The target was a UDP-glucose/GDP-mannose dehydrogenase C-terminal domain-containing protein from Pseudomonadota.

Target sequence: MGQYVADRVARAMMKRGFPVVGSRILVLGLTFKENCPDIRNSKVVDVINALRDYNAIVDVHDPLADPDETKSEYGFSPAQSLPDTSNYEAIVVAVAHREYLDLGAQRLRALGKDGAVLFDVKAVFPKSDSDGRL

Starting nanobody, the first parent sequence: QVQLVESGGGLVQAGGSLRLSCAASGYTGDLLAVGWFRQAPGKEREGVAAMVVKKDKTLYADSVKGRFTISRDKGKNTVYLQMDSLKPEDTATYYCAATFLKEGGEPYQQWGQGTQVTVSS

Backbone model:
């Protein structure tokens, strides 16, 4: 699952002319499921690790995931606020928190560069609004 | 400063083959990954092939899968793109890009200046 998602994201990035290696990828959501602060047994960590195996620079955002608990469990802390930069080559919606649904696909794409990949793991946006989904 | 130099481009008839090389010179740290990209006139740059060195993992664009092969010379910072069964739509400027890691540093990326491949029908 995690490797499959990472491979799909990497292929979509290549189609957009982005080098996968050294590219910046923003993963939205870390918790076990949407709208829940539980980070135990998160399958998103498998996605994150698989993307890092491509030597991409992976930033993680989840306002519901406690930074100290995440650091203790997985060795990194998710950002609590969305970045104010537009320098990502890919945005991966890994957990469908209401915050992300309320922003909508267009606002989420704006977190990335022109032409950035938007990958909708949970298929919660209209199919035409993303560059890949499960 | 690291420089990537592509070579091996040229004019070839459809159905023919070319082998592109990408050689690194200057400072080259550990090679993490390499990719080949191309840009045809009037089109956006697209990824053609990529390799993650330590995982020996490769990816190819659907349009070239089965015809192109990315490889590297182990022990050297030289990467190849073998292009077989070439088609006129493969005509483009081909670029290599590589990501290096300095000891204790962050990854950094370099691009070559490109080499022209022209496939006549």
């Amino acid at each position: 699952m995690g490797q499959y998602v990472a491979d799909r994201v990497a292929r979509a990035m290549m189609k957009r002319g982005f080098p996968v290696v050294g590219s910046r990828i923003l993963v939205l959501g870390l918790t076990f499921k949407e709208n829940c602060p539980d980070i135990r047994n998160s399958k998103v960590v498998d996605v994150i690790n698989a993307l890092r195996d491509y030597n991409a620079i992976v930033d993680v955002h989840d306002p519901l995931a406690d930074p100290d608990e995440t650091k203790s469990e997985y060795g990194f802390s998710p950002a609590q606020s969305l970045p104010d930069t537009s320098n990502y080559e890919a945005i991966v919606v890994a957990v469908a928190h209401r915050e992300y649904l309320d922003l909508g696909a267009q606002r989420l794409r704006a977190l990335g560069k022109d032409g950035a990949v938007l990958f909708d793991v949970k298929a919660v946006f209209p199919k035409s609004d993303s560059d890949g989904r499960l | 400063q690291v420089q990537l130099v592509e070579s091996g481009g040229g004019l070839v008839q459809a159905g023919g083959s070319l082998r592109l090389s990408c050689a690194a010179s200057g400072y080259t740290g550990d090679l993490l990954a390499v990719g080949w990209f191309r840009q045809a006139p009037g089109k956006e740059r697209e990824g053609v092939a990529a390799m993650v060195v330590k995982k020996d993992k490769t990816l190819y664009a659907d349009s070239v899968k089965g015809r192109f092969t990315i490889s590297r010379d182990k022990g050297k910072n030289t990467v190849y793109l073998q292009m077989d069964s070439l088609k006129p739509e493969d005509t483009a400027t081909y670029y290599c890009a590589a990501t290096f890691l300095k000891e204790g540093g962050e990854p950094y990326q370099q691009w070559g200046q490109g080499t022209q491949v022209t496939v006549s029908s």

Everything that follows, the structures as much as the effects of each swap, was worked out by computer from modelled interfaces, and nothing was measured in an experiment.

## Leu59→Ile

The first swap was Leu59→Ile, in the binder's CDR2; binder positions are counted straight along the chain, not by an antibody scheme. Predicted binding strength for this mutant was level with that of the parent sequence, so the parent stayed as it was.

The parent had no reliable modelled pose, so we could not say what Leu59 had been doing. In the mutant, Ile59 lay against the target's Ala10, Arg11 and Met14, all on one helix, and against Tyr54. That is a reasonable setting for a greasy side chain. Leucine and isoleucine are also close in size and polarity, which may be why the prediction hardly moved.

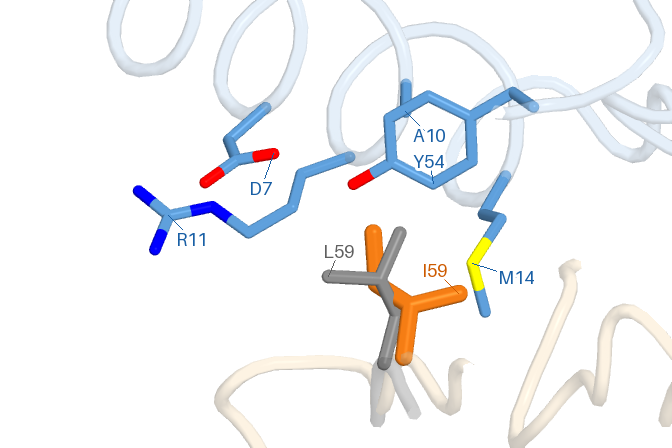
Close-up of Leu59→Ile, old side chain gray and new one orange, with the target's Asp7, Ala10, Arg11, Met14 and Tyr54 in blue. The close-ups each come from a single predicted structure, whose polar contacts are dashed; the discussion ignores those that don't recur across predictions.

## Ala50→Ile

Next came Ala50→Ile, also in CDR2. Binding to the target under this swap was predicted to be greatly improved, and the mutant became the new parent sequence.

Again there was no trustworthy earlier pose to compare with. In the new model, Ile50 sat against the target's Met14, on the helix, and Val20, in the loop that follows it. Both are hydrophobic. Alanine has only a methyl group to offer, so the likely gain was a larger nonpolar surface facing nonpolar neighbors.

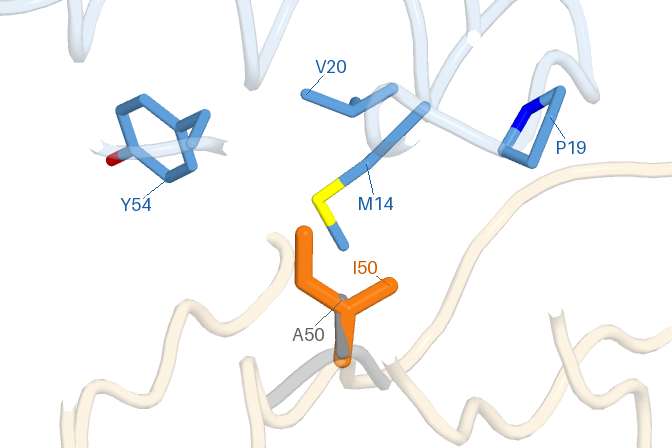
Close-up of Ala50→Ile, with the target's Met14, Pro19, Val20 and Tyr54.

## Thr99→Val/Pro107→Lys/Gln109→Glu

This mutant carried three swaps, all in CDR3: Thr99→Val, Pro107→Lys and Gln109→Glu. It was expected to bind the target less tightly than the parent sequence, by a plain margin, and was not kept.

In the parent, Thr99 touched the target's Val21, Pro107 rested on Gly22, and Gln109 rested on Pro19. Val99 held its place on Val21. Lys107 left Gly22 and made only slight contact with Asn55, while Glu109 had little left of the contact with Pro19. One plausible reason is that two charged side chains had arrived where the target offered them no partner of opposite charge. The three swaps came together, though, so none can be blamed alone.

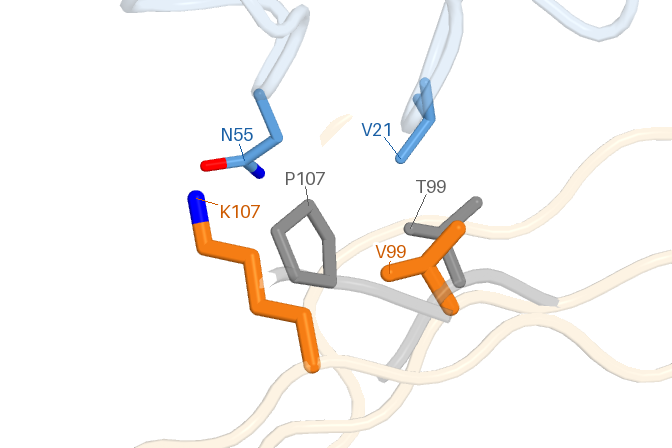
Close-up of Pro107→Lys and Thr99→Val, with the old binder laid onto the new pose and the target's Val21 and Asn55 drawn.

## Ile50→Tyr/Lys55→Asn/Thr99→Ile

Here Ile50→Tyr and Lys55→Asn in CDR2 were joined by Thr99→Ile in CDR3. For this triple mutant we logged a predicted affinity for the target that was much worse, and the parent sequence stood.

Before the swaps, Ile50 was in its pocket of Met14 and Val20, Lys55 formed a salt bridge with the target's Asp53, and Thr99 touched Val21. Afterwards the model gave no dependable placement, so there were no new contacts to read. Asparagine carries no charge and could not have replaced the salt bridge, which may have contributed. The tyrosine and the isoleucine changed at the same time, so the loss cannot be divided among the three.

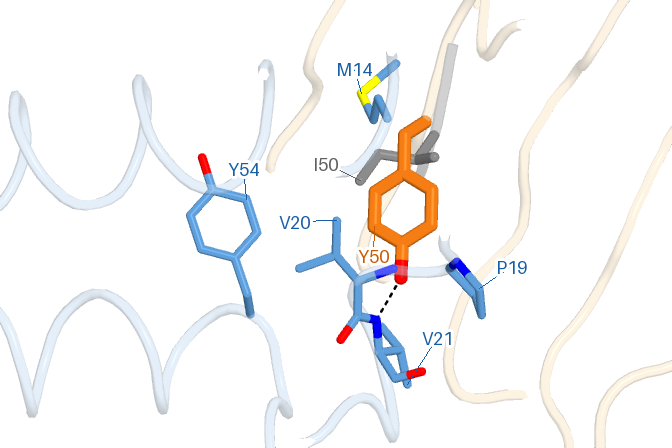
Close-up of Ile50→Tyr, with the target's Met14, Pro19, Val20, Val21 and Tyr54.

## Leu59→Trp

This was a single swap, Leu59→Trp, back in CDR2. Predicted binding strength for the mutant was far lower than for the parent sequence, which was retained.

Leu59 now had a clear job: it lay against the target's Ala10, Arg11, Met14 and Tyr54. With tryptophan there, the model no longer settled on a believable pose. Tryptophan is hydrophobic too, so greasiness was not what went missing. Its much greater bulk is the likelier problem, although without a pose we could not see a clash.

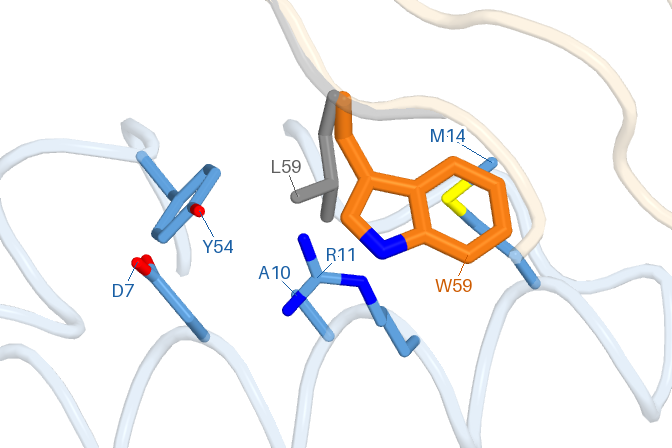
Close-up of Leu59→Trp, with the mutant laid onto the earlier design's pose and the target's Asp7, Ala10, Arg11, Met14 and Tyr54 drawn.

## Ile50→Gln

Ile50→Gln put a polar side chain at the CDR2 position that had held alanine at the start. Binding to the target under this swap was predicted to be impaired, and the mutant was dropped.

The Gln50 side chain did find hydrogen bonds, to the target's backbone at Val20 and Val21, and it still touched Val20. It lost Met14. Elsewhere, the binder's Lys57 gave up a salt bridge with the target's Asp7, Leu59 came off Arg11, and Tyr60 lost a backbone hydrogen bond to Arg11. The new polar contacts apparently did not make up for the lost hydrophobic one and the losses around it.

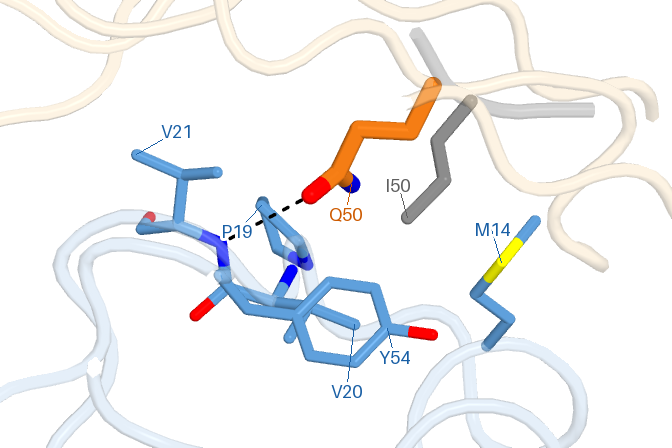
Close-up of Ile50→Gln, with the target's Met14, Pro19, Val20, Val21 and Tyr54.

## Leu59→Ala

Leu59→Ala trimmed the same CDR2 side chain that tryptophan had enlarged. This mutant was expected to bind the target less tightly than the parent sequence, and the parent went forward unchanged.

Of Leu59's four neighbors on the target, Ala59 kept only Tyr54. Ala10, Arg11 and Met14 were out of its reach, and the backbone hydrogen bond from the binder's Tyr60 to Arg11 went as well. The simplest inference is that alanine was too small to cover this patch of the helix.

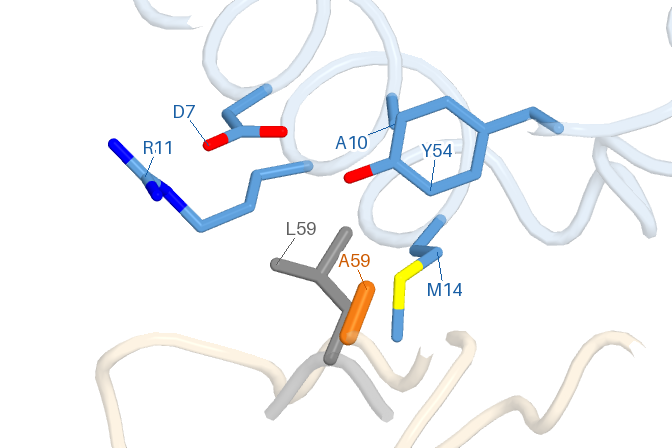
Close-up of Leu59→Ala, with the target's Asp7, Ala10, Arg11, Met14 and Tyr54.

## Leu32→Ile

Attention moved to CDR1 with Leu32→Ile. Logged for this mutant: a predicted affinity for the target that had worsened, so the parent sequence stayed.

Leu32 had made only light contact with the target's Val21 and Asn55. Ile32 looked busier, sitting firmly against Val21, with its backbone hydrogen-bonded to Asn55. The one recorded loss was at a distance, the salt bridge between the binder's Lys57 and the target's Asp7. That loss may have mattered, but the local contacts had improved, so the contacts as a whole do not really explain the result.

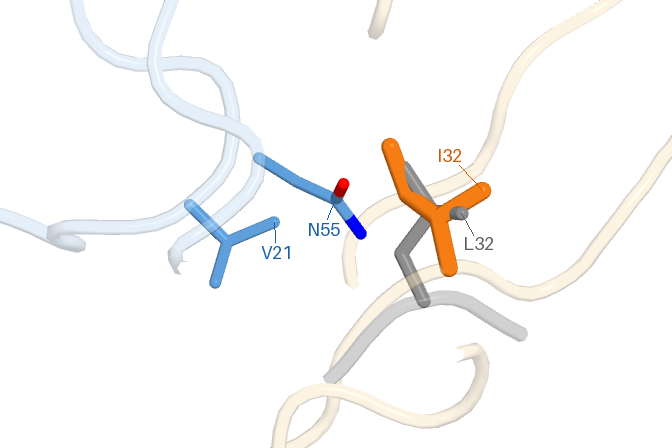
Close-up of Leu32→Ile, with the target's Val21 and Asn55.

## Ala33→Gly

One position along in CDR1, Ala33→Gly removed a side chain altogether. Predicted binding strength for the mutant was far higher than for the parent sequence, and it became the new parent.

Ala33 had rested on the target's Val21, and Gly33 scarcely reached it. Around it, the binder's Leu32 gained a backbone hydrogen bond to Asn55, and Val52 came to rest on Asn55. Against that, Lys55 lost its contact with Asp53, and Lys57 its salt bridge with Asp7. Glycine's small size may have let the binder settle more comfortably here, but this mix of gains and losses does not account for so large an effect.

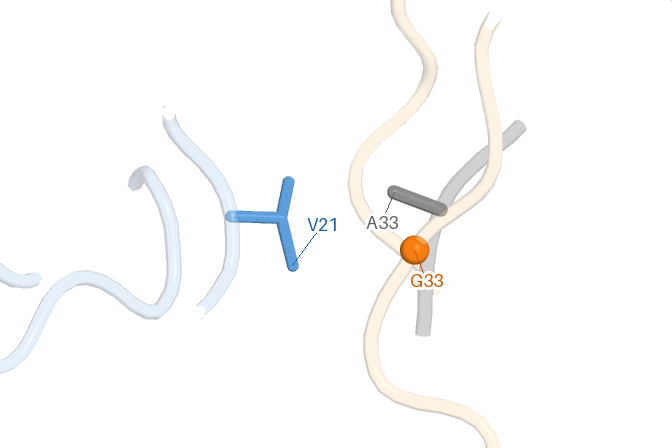
Close-up of Ala33→Gly, with the target's Val21.

## Pro107→Tyr

In CDR3, Pro107→Tyr replaced a compact ring with a large aromatic one. Binding to the target under this swap was predicted to be preserved, and the parent sequence was left alone.

In the parent, Pro107 touched the target's Gly22 and Ile57. Tyr107 touched the same two residues. Both side chains can offer nonpolar surface to Ile57, which fits the even result.

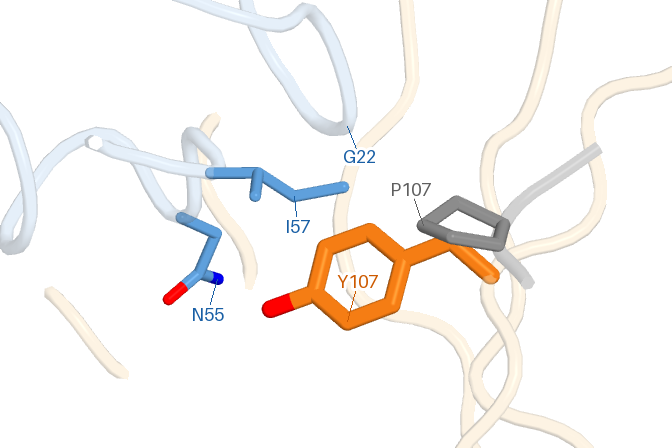
Close-up of Pro107→Tyr, with the target's Gly22, Asn55 and Ile57.

## Leu32→Glu

Leu32→Glu returned to CDR1 and exchanged a greasy side chain for an acidic one. The mutant was expected to bind the target as well as the parent sequence, and was not carried forward.

The contact that counted at Leu32 was a backbone hydrogen bond to the target's Asn55, and Glu32 kept it. The binder's Lys55 also picked up a side-chain hydrogen bond to the backbone of Arg52 and renewed its contact with Asp53. Since position 32 was holding on through its backbone, its side chain may have been fairly free to change, though the isoleucine result warns against assuming that anything would do.

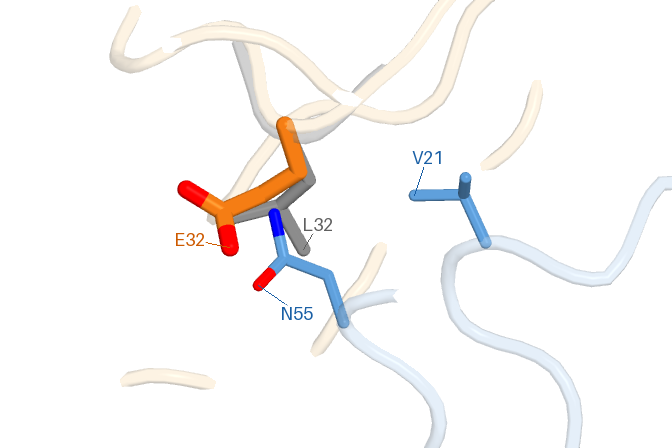
Close-up of Leu32→Glu, with the target's Val21 and Asn55.

## Lys57→Tyr

Lys57→Tyr, in CDR2, took away a positive charge. For this mutant we logged a predicted affinity for the target that was maintained, and the parent sequence remained in place.

Lys57 had been lying against the target's Tyr54. Tyr57 did the same and added a hydrogen bond to Asp7, while the binder's Pro107 lost its touch on Gly22. A tyrosine can both stack near an aromatic neighbor and hydrogen-bond to an acid, so it was a fair substitute for lysine here.

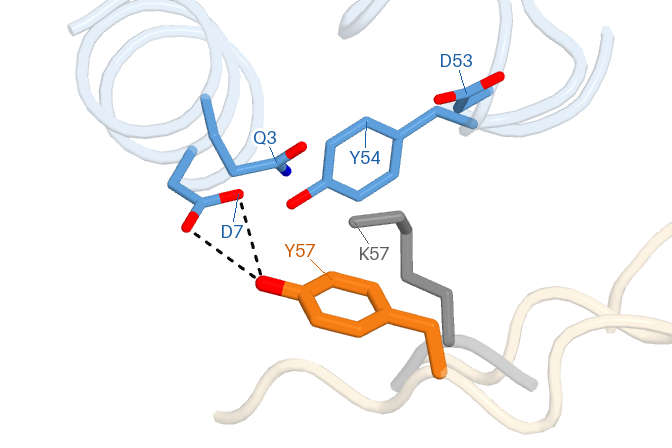
Close-up of Lys57→Tyr, with the target's Gln3, Asp7, Asp53 and Tyr54.

## Asp30→Gly

Asp30→Gly changed a CDR1 residue and removed a negative charge. Predicted binding strength was level with that of the parent sequence, which was kept.

Neither Asp30 nor Gly30 had any lasting contact with the target. With nothing to lose or gain at the interface, little change was to be expected.

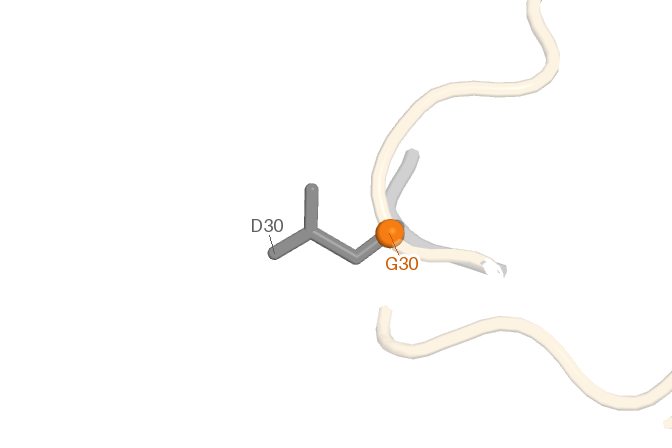
Close-up of Asp30→Gly, where no target residue is close enough to be drawn.

## Lys54→Gln

Lys54→Gln, in CDR2, swapped a charged side chain for a neutral polar one. Binding to the target was predicted to be preserved, and once more the parent sequence stood.

Position 54 made no steady contact with the target before or after. Being in CDR2 did not by itself make a residue part of the interface: its neighbor Lys55 could reach the target, and Lys54 did not.

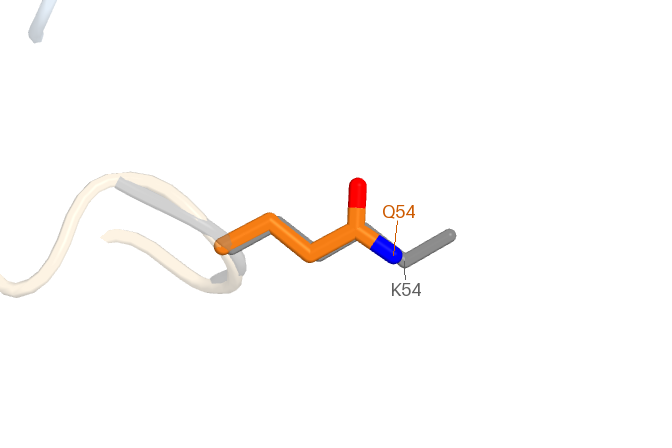
Close-up of Lys54→Gln, where no target residue is close enough to be drawn.

## Ile50→Pro

Ile50→Pro brought us back to the CDR2 position facing the hydrophobic pocket. The mutant was expected to bind the target less tightly than the parent sequence, and it was set aside.

By this stage Ile50 was touching the target's Met14, Val20 and Tyr54. Pro50 kept only Met14. Proline is nonpolar as well, so polarity was not the trouble; its smaller side chain probably filled the space less well.

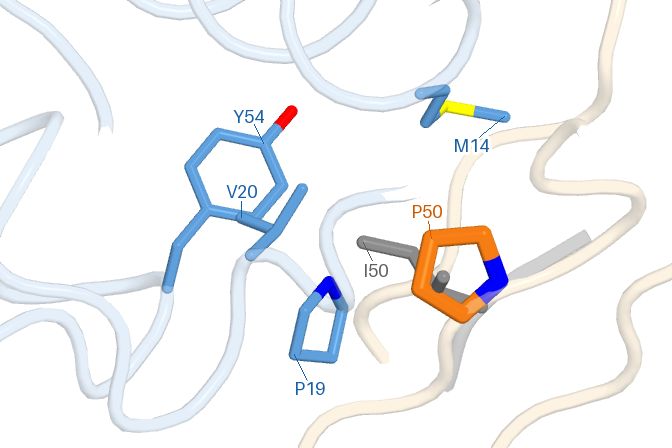
Close-up of Ile50→Pro, with the target's Met14, Pro19, Val20 and Tyr54.

## Gly33→Leu/Leu59→Tyr/Thr99→Ser

This mutant combined Gly33→Leu in CDR1, Leu59→Tyr in CDR2 and Thr99→Ser in CDR3. We logged a predicted affinity for the target that was much worse, and the parent sequence was retained.

The whole binder shifted. Leu33 pressed against the target's Val20, Val21 and Tyr54. Tyr59 left Ala10, Arg11 and Met14, kept Tyr54, and took up Gln3 and Asp7, with a hydrogen bond to Gln3. Thr99's side chain had been hydrogen-bonded to the backbone of Val21; Ser99 bonded to the backbone of Pro19 instead. The binder's Glu44 even gained a salt bridge with Lys15, but Leu32 lost its backbone hydrogen bond to Asn55. A bulky side chain in place of glycine may have forced the shift, but the three swaps cannot be separated.

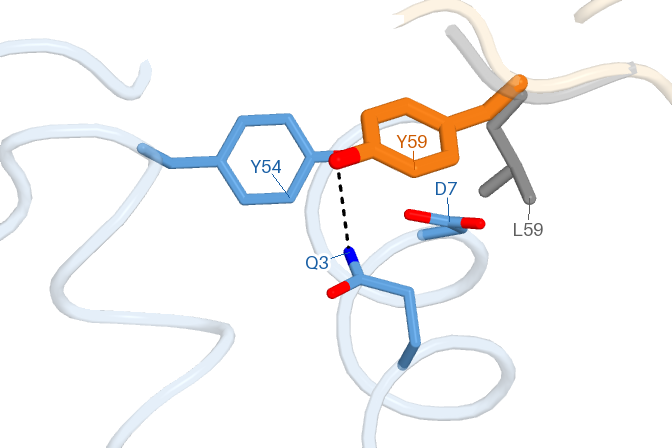
Close-up of Leu59→Tyr, with the old binder laid onto the new pose and the target's Gln3, Asp7 and Tyr54 drawn.

## Leu32→Glu/Pro107→Tyr/Gln109→Thr

Two swaps already seen alone, Leu32→Glu in CDR1 and Pro107→Tyr in CDR3, were joined by Gln109→Thr, also in CDR3. Predicted binding strength for this mutant was higher than for the parent sequence, a plain gain, and it became the new parent.

Glu32 now hydrogen-bonded to the target's Asn55 through its side chain, where Leu32 had used its backbone. Tyr107 stayed on Gly22 and Ile57, and Thr109 stayed on Pro19, as Gln109 had. The binder's Lys55 regained Asp53 and hydrogen-bonded to the backbone of Arg52, and Leu59 reached Asp7. Thr99 lost its hydrogen bond to the backbone of Val21. The first two swaps had each been level alone, and Gln109→Thr was never tried alone, so the gain may belong to the threonine or to the combination.

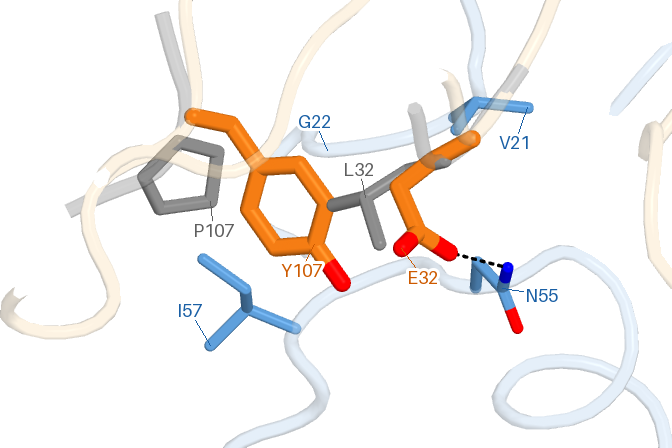
Close-up of Pro107→Tyr and Leu32→Glu, with the target's Val21, Gly22, Asn55 and Ile57.

## The best design

That last mutant was the overall best, predicted to bind far better than the starting nanobody, and with a confidently modelled interface. It differed from the start by Leu32→Glu, Ala33→Gly, Ala50→Ile, Pro107→Tyr and Gln109→Thr.

Final sequence: QVQLVESGGGLVQAGGSLRLSCAASGYTGDLEGVGWFRQAPGKEREGVAIMVVKKDKTLYADSVKGRFTISRDKGKNTVYLQMDSLKPEDTATYYCAATFLKEGGEYYTQWGQGTQVTVSS

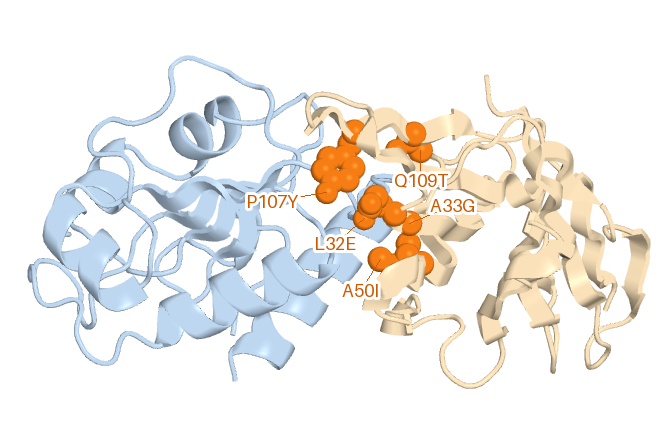
The whole final complex, target pale blue and binder pale orange, with the side chains that differ from the start as orange spheres.

## What this target wants from a binder

The predictions favored a hydrophobic core from CDR2. Position 50 wanted isoleucine, against the target's Met14, Val20 and Tyr54; alanine, glutamine and proline were all predicted to be weaker, and tyrosine appeared only in a failed combination. Position 59 wanted a mid-sized greasy side chain over Ala10, Arg11 and Met14. Leucine served, alanine was too little and tryptophan far too much. Isoleucine was level, but only in the starting background.

In CDR1, position 33 favored glycine over alanine, and leucine there came with a large loss, though in company. Position 32 accepted leucine or glutamate near Asn55, but not isoleucine.

In CDR3, position 107 accepted proline or tyrosine beside Gly22 and Ile57, and position 109 accepted glutamine or threonine on Pro19. Lysine and glutamate at those places came in a losing trio, so charge there is best treated with caution. Threonine at 99 was never bettered, but its replacements were always tested in company.

Lys55 suited the acidic Asp53, although one large gain came while that contact was absent, so it looks helpful rather than essential. Position 57 took lysine or tyrosine equally well. Positions 30 and 54 stayed clear of the target, and the swaps tried there made no predicted difference.